Reading a nanobody interface with thioredoxin

The target is thioredoxin from Cyanobacteriota: MSTVPYIKDSEFDSILTYEGPVVVDFTAPWCGPCRKISPLMEQLAEDYKDRVQVVKIDIDADKATAKKYTIRSIPAVLIFKGGELVENIVGVAPYEKFTAALEQQLQG

The starting nanobody, numbered sequentially like the target: QVQLVETGGGLVQPGGSLRLSCTASGFSIIDYMMNWVRQAPGKGLEWLSGIVGEGAYIYYADSVKGRFTISRDNAKNTLYLQMNSLQPDDTAVYFCAKAKNPGAGILDLEAVDIWGQGTQVTVSS

All structures and binding effects described here are computed, and none is measured.

Q: Binder G55, in CDR2, has no steady contact with the target. What does G55->E do?

A: The replacement is predicted to be beneficial, and it enters the baseline. E55 forms a salt bridge with target K36, so the gain probably comes from placing a negative charge beside this helix lysine.

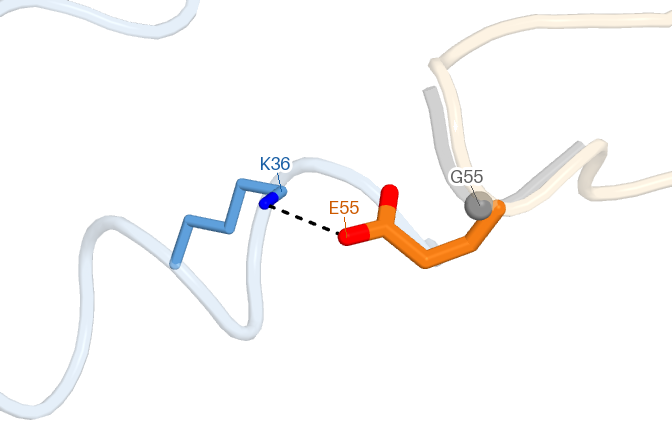
G55->E beside target K36, with the old residue gray, the new one orange and the target blue. These views use one predicted model apiece and draw its polar contacts as dashes; the text follows the consensus of the predictions, so the two can differ.

Q: Binder Y57 rests on target G32 and P33, while in CDR3, P102 grazes target V90 to V92 and A104 brushes target S73 to P75, V90 and G91. What follows from Y57->T, P102->L and A104->Y?

A: The set is predicted to be very damaging and is dropped. No reliable pose emerges, so lost ring packing at 57 and crowding at 104 are only possible explanations.

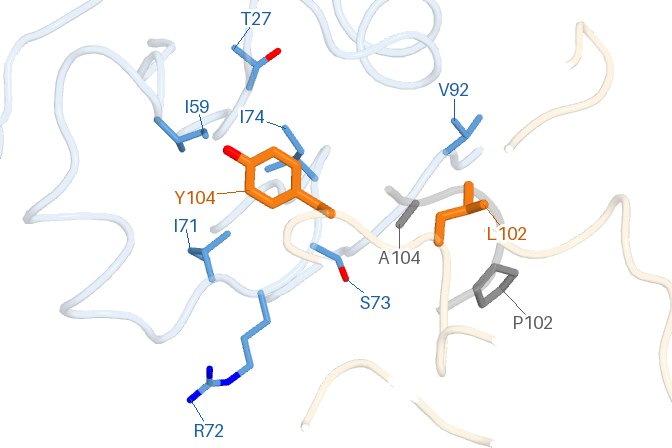
P102->L and A104->Y overlaid on the earlier pose, near target R72, S73, I74 and V92.

Q: Binder Y57 covers target G32 and P33, and Y59 lies against target W30 while hydrogen bonding to the W30 and G32 backbone. Binder G103 shares a backbone hydrogen bond with target V92, and D108 a salt bridge with target R72. How do Y57->L, Y59->T, G103->N and D108->Q fare?

A: They are expected to reduce affinity greatly, so the baseline stays. L57 and T59 touch target W30, N103 moves to P33, and Q108 contacts R72 without a salt bridge. The hydrogen bonds from 59 and 103 disappear, as does the bridge from binder E55, suggesting that the whole binder has shifted.

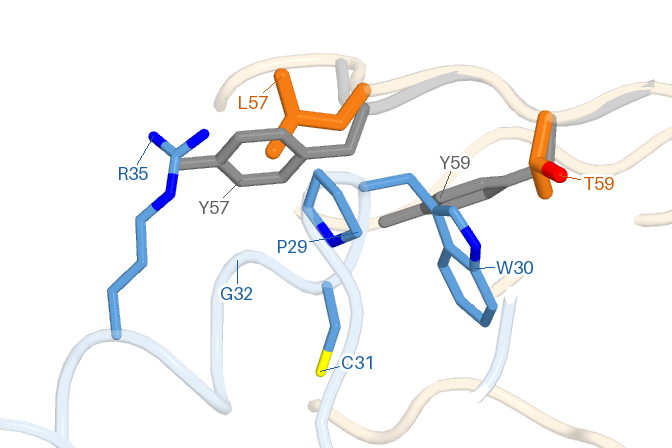
Y57->L and Y59->T near target W30, C31 and G32, with the old binder overlaid on the new pose.

Q: Binder V52 touches target P33, Y59 bonds to target W30 and G32, G105 pairs with the backbone of target I74, and E110 leans on target R72. What about V52->A, Y59->F, G105->S and E110->R?

A: This trial is predicted to be strongly deleterious and is set aside, with no dependable placement of the binder. Phenylalanine lacks the hydrogen-bonding hydroxyl, and R110 may repel target R72, but neither effect is isolated.

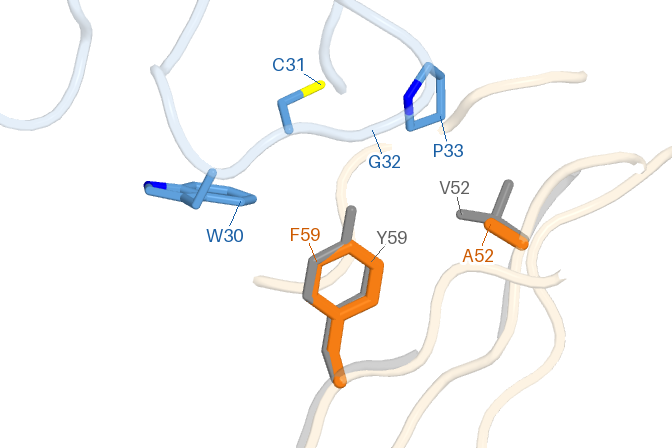
Y59->F and V52->A overlaid on the earlier pose, near target W30 to P33.

Q: Binder L107 nestles among target W30, I59 and I71 to I74, with a backbone hydrogen bond to R72. Does L107->I matter?

A: It is predicted to be neutral, and leucine stays. I107 keeps everything but the contact with target S73, so this largely hydrophobic patch seems to accept either branching pattern at this size.

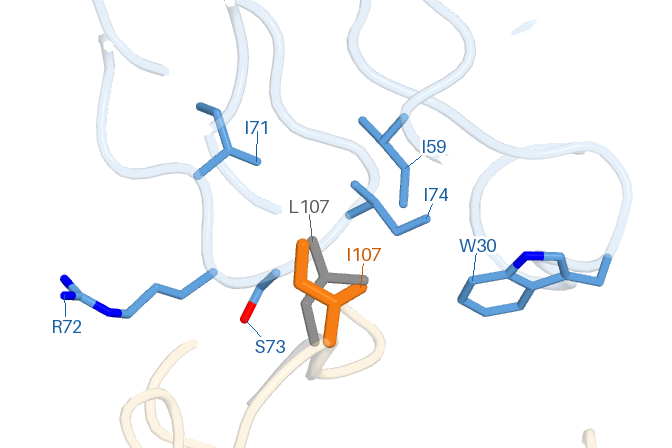
L107->I among target W30, I59 and I71 to I74.

Q: Binder G103 and G105 bond to the backbone of target V92 and I74, respectively, and D108 pairs with the charge of target R72. What comes of G103->L, G105->H and D108->W?

A: Together they are expected to enhance affinity, and all join the baseline. Both backbone bonds survive, while L103 adds packing against target V92 and H105 against W30. W108 lies on R72 without a salt bridge. The added packing may outweigh the lost charge pair.

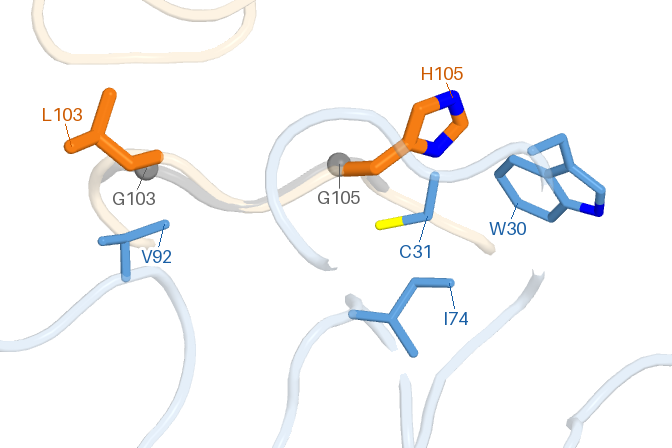
G105->H and G103->L with target W30, C31, I74 and V92.

Q: Binder Y57 and Y59 engage the target around W30, G32 and P33, while N101 touches target V90 and A111 touches target R72. What happens with Y57->T, Y59->N, N101->L and A111->Y?

A: The combination is predicted to be very harmful and is not kept. Without a trustworthy pose the cause is uncertain, though the shorter residues at 57 and 59 may fail to reach the target.

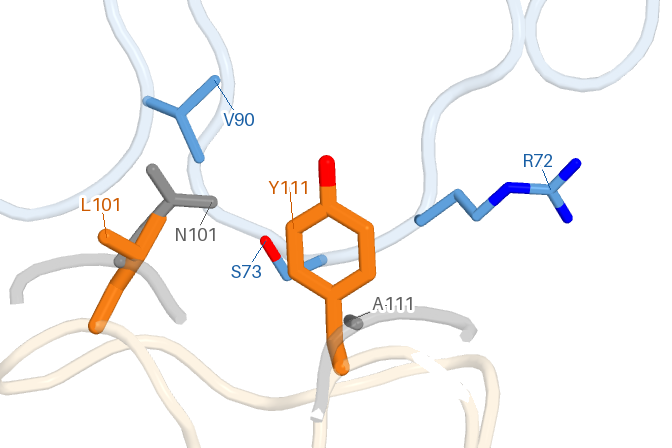
A111->Y and N101->L with target R72, S73 and V90.

Q: Binder Y57 sits on target G32 and P33, Y59 bonds to the nearby backbone, and L107 fills the hydrophobic patch. How do Y57->S, Y59->F and L107->Q compare with the baseline?

A: A large reduction in affinity is expected, and the baseline holds. The model settles on no clear complex. Losing a ring and a bonding hydroxyl while putting an amide in a nonpolar site plausibly weakens both loops' hold.

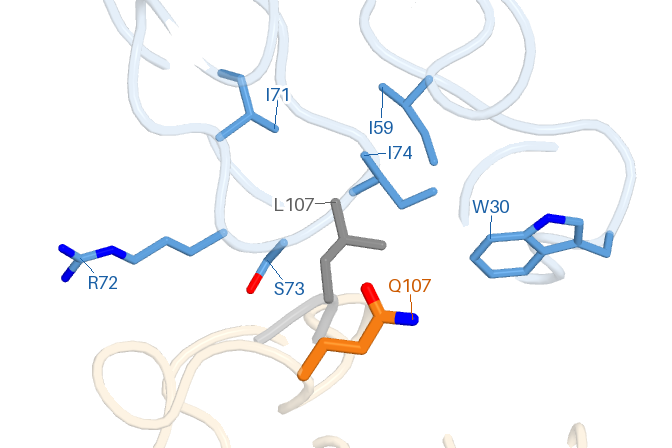
L107->Q overlaid on the earlier pose, among target W30, I59 and I71 to I74.

Q: Binder L103, H105 and W108 lie against target V92, W30 and R72, respectively, with L107 in its patch. What is the effect of L103->W, H105->L, L107->W and W108->Y?

A: They are predicted to be highly damaging and are discarded. The backbone bonds persist, Y108 adds one to target R72, and L105 touches W30 and I74. However, W107 lacks leucine's packing with target I71, S73 and I74, hinting that its ring is too large to settle there, although the other replacements may contribute.

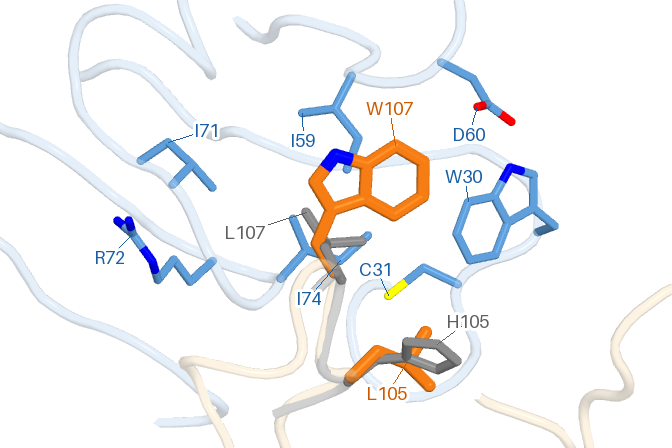
L107->W and H105->L with target W30, I59, I71, R72 and I74.

Q: Binder A104 only brushes target S73, I74, V90 and G91. What does A104->V change?

A: This replacement alone is predicted to be severely deleterious, so alanine stays. No credible pose results. Position 104 lies between residues that bond to the target backbone, and a branched side chain probably pushes the loop out of that close fit.

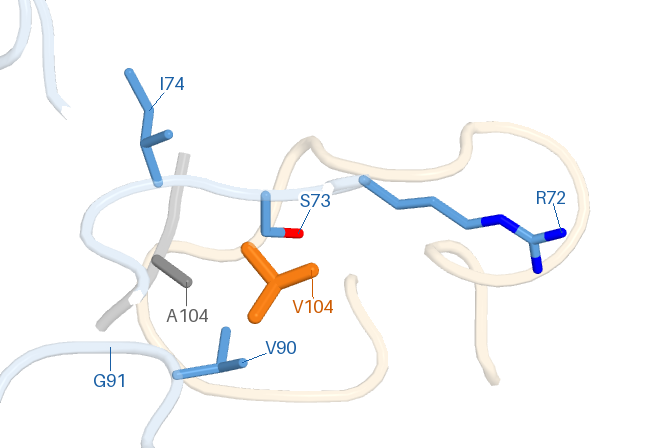
A104->V overlaid on the earlier pose, near target S73, I74, V90 and G91.

Q: Binder L103 touches target V92 and bonds to its backbone. How does L103->M do?

A: It is expected to reduce affinity sharply, and leucine remains. The binder cannot be placed reliably, and the contacts do not explain why so conservative a replacement costs so much.

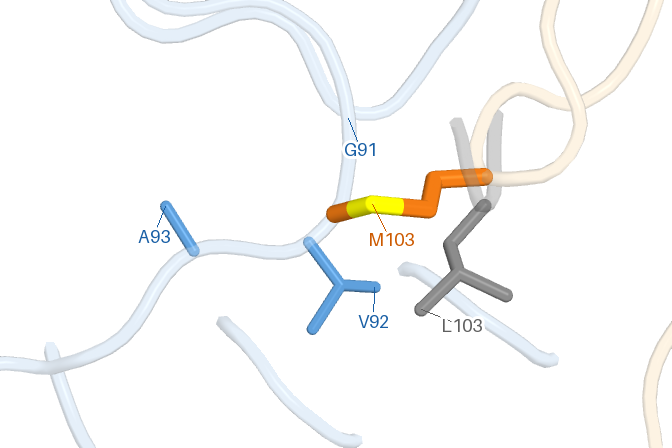
L103->M beside target G91, V92 and A93.

Q: Binder V112 makes no lasting contact with the target. What about V112->L?

A: The change is predicted to be harmless but brings no clear gain, so it is not adopted here. L112 also stays off the target, which probably explains the indifference.

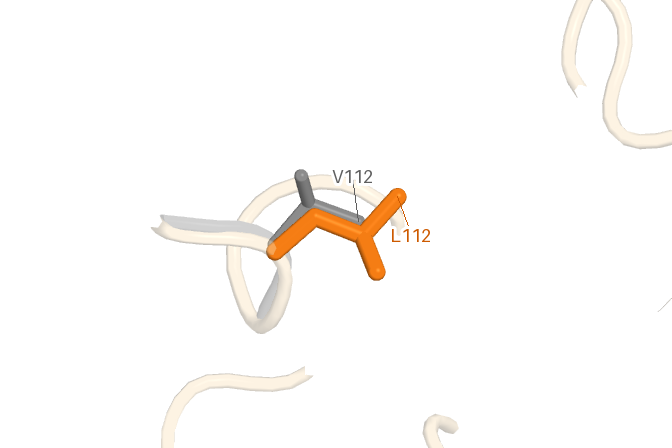
V112->L, with no target residue close enough to draw.

Q: Binder H105 contacts target W30 and I74, I106 grazes target R72 and S73, L107 occupies the hydrophobic patch, and W108 rests on target R72. Where do H105->F, I106->T, L107->E and W108->V lead?

A: They are predicted to be very harmful, leaving the baseline unchanged and the pose unresolved. Burying a charge at 107 is a likely cost, though the trial does not separate it from the rest.

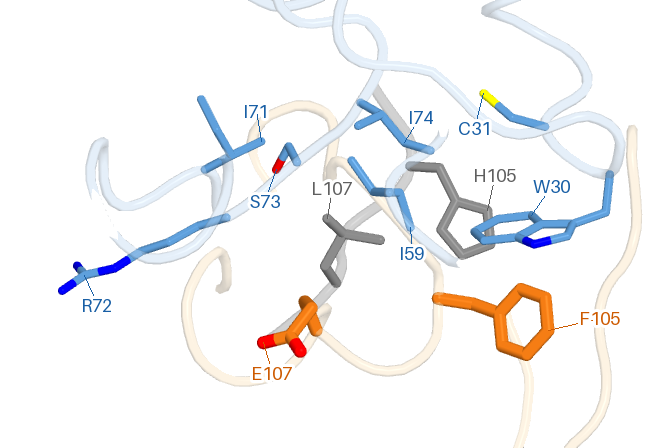
L107->E and H105->F overlaid on the earlier pose, near target W30, I59 and I71 to I74.

Q: Binder E55 pairs with target K36, Y57 covers target G32 and P33, L107 fills its patch, and A111 meets target R72. What results from E55->D, Y57->M, L107->S and A111->S?

A: Predicted affinity is greatly reduced, and none is kept. There is no convincing structure to inspect, but shorter reach at 55 and lost packing at 57 and 107 could all contribute.

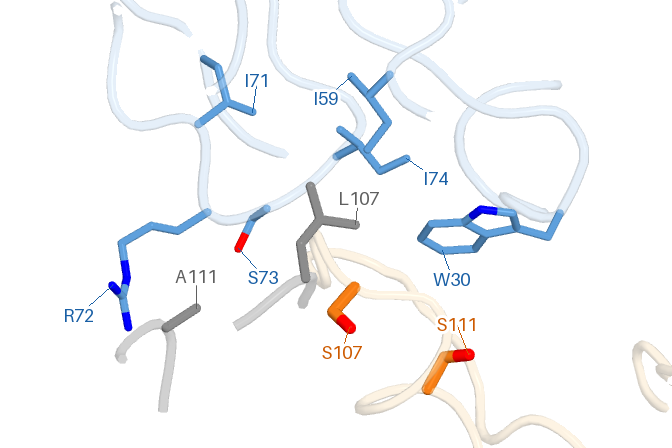
L107->S and A111->S with target W30, I59 and I71 to I74.

Q: Binder Y57 touches target G32 and P33, while binder L103, H105 and E110 lie against target V92, W30 and R72, respectively. How do Y57->F, L103->Y, H105->W and E110->Q turn out?

A: This set is predicted to be strongly damaging and is left behind. No firm pose is found; perhaps large rings at both 103 and 105 obstruct the backbone pairing.

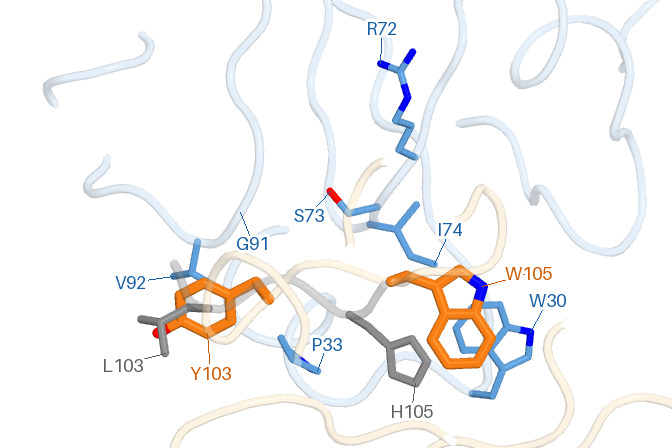
L103->Y and H105->W with target W30, P33, I74 and V92.

Q: Binder L103 meets target V92 through both side chain and backbone. What does the return to glycine, L103->G, do?

A: It is predicted to be tolerated, with no clear change, and the baseline keeps leucine. G103 retains the backbone bond and binder P102 gains one to target V92, while binder Y57 loses touch with target P33. The leucine side chain thus seems dispensable.

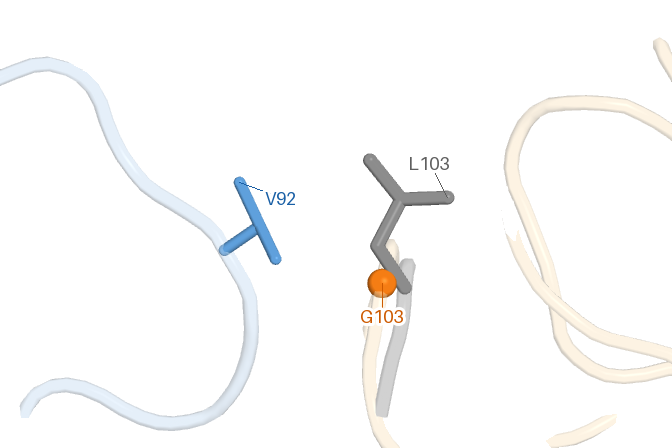
L103->G beside target V92.

Q: Binder L103, H105 and W108 rest on target V92, W30 and R72, respectively, and binder V112 has no steady partner. What follows from L103->S, H105->V, W108->D and V112->L?

A: The combination is predicted to be advantageous and becomes the baseline. S103 keeps the contacts with target V92, and V105 touches P33 as well as W30 while still bonding to I74. Binder D108 and E110 both regain salt bridges with target R72. Compact packing and charge pairing probably share the credit, since L112 makes no steady contact and is predicted to be neutral alone.

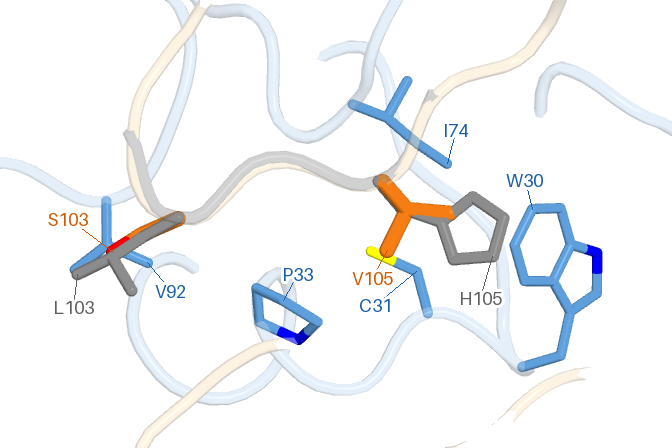
H105->V and L103->S with target W30, P33, I74 and V92.

Q: Binder N101 touches target V90, S103 engages target V92, and L107 sits in the hydrophobic patch. What do N101->H, S103->M and L107->S do?

A: They are predicted to be deleterious and are not carried forward. H101 and M103 preserve their positions' contacts, although methionine's earlier result keeps it under suspicion. S107 hydrogen bonds to the backbone of target I71 and R72 but gives up leucine's packing, probably a poor exchange.

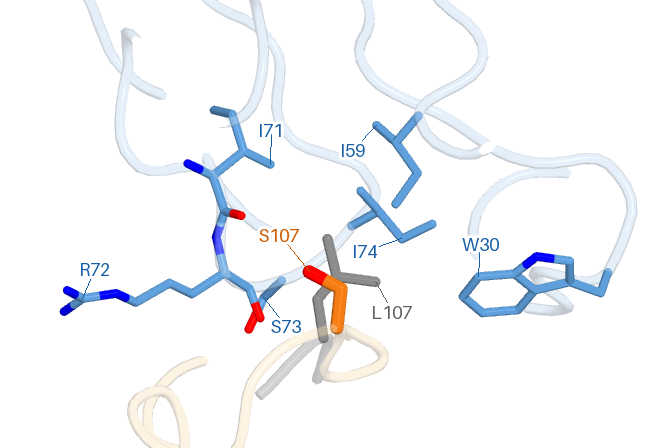
L107->S among target W30, I59 and I71 to I74.

The best design overall carries G55->E, G103->S, G105->V and V112->L, and is predicted to bind far better than the start: QVQLVETGGGLVQPGGSLRLSCTASGFSIIDYMMNWVRQAPGKGLEWLSGIVGEEAYIYYADSVKGRFTISRDNAKNTLYLQMNSLQPDDTAVYFCAKAKNPSAVILDLEALDIWGQGTQVTVSS

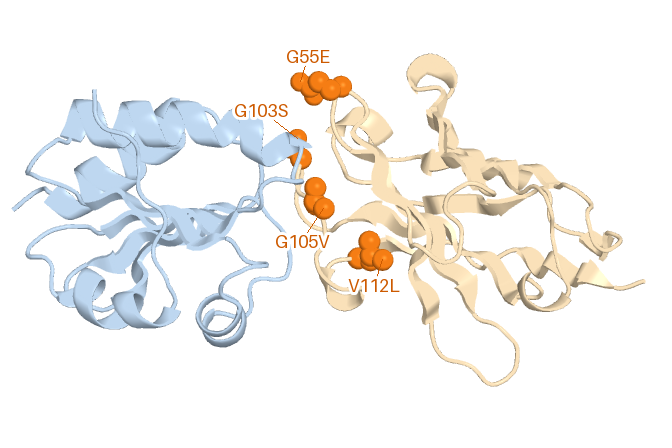
The final complex, with the target pale blue, the binder pale orange and side chains that differ from the start as orange spheres.

The predictions favor a CDR3 whose backbone at 103, 105 and 107 hydrogen bonds to target V92, I74 and R72. Along it, they prefer alanine at 104 and leucine or isoleucine at 107, facing target W30, I59, I71 and I74. Serine at 103, valine at 105 and acidic residues at 108 and 110 beside target R72 do well as a group. In CDR2, they favor E55 opposite target K36, with V52, Y57 and Y59 retained against target W30, G32 and P33.

They argue against valine at 104 and, less explicably, methionine at 103. Replacing the CDR2 tyrosines, or making 107 polar, charged or very bulky, also looks unfavorable, though that evidence comes only from combined replacements.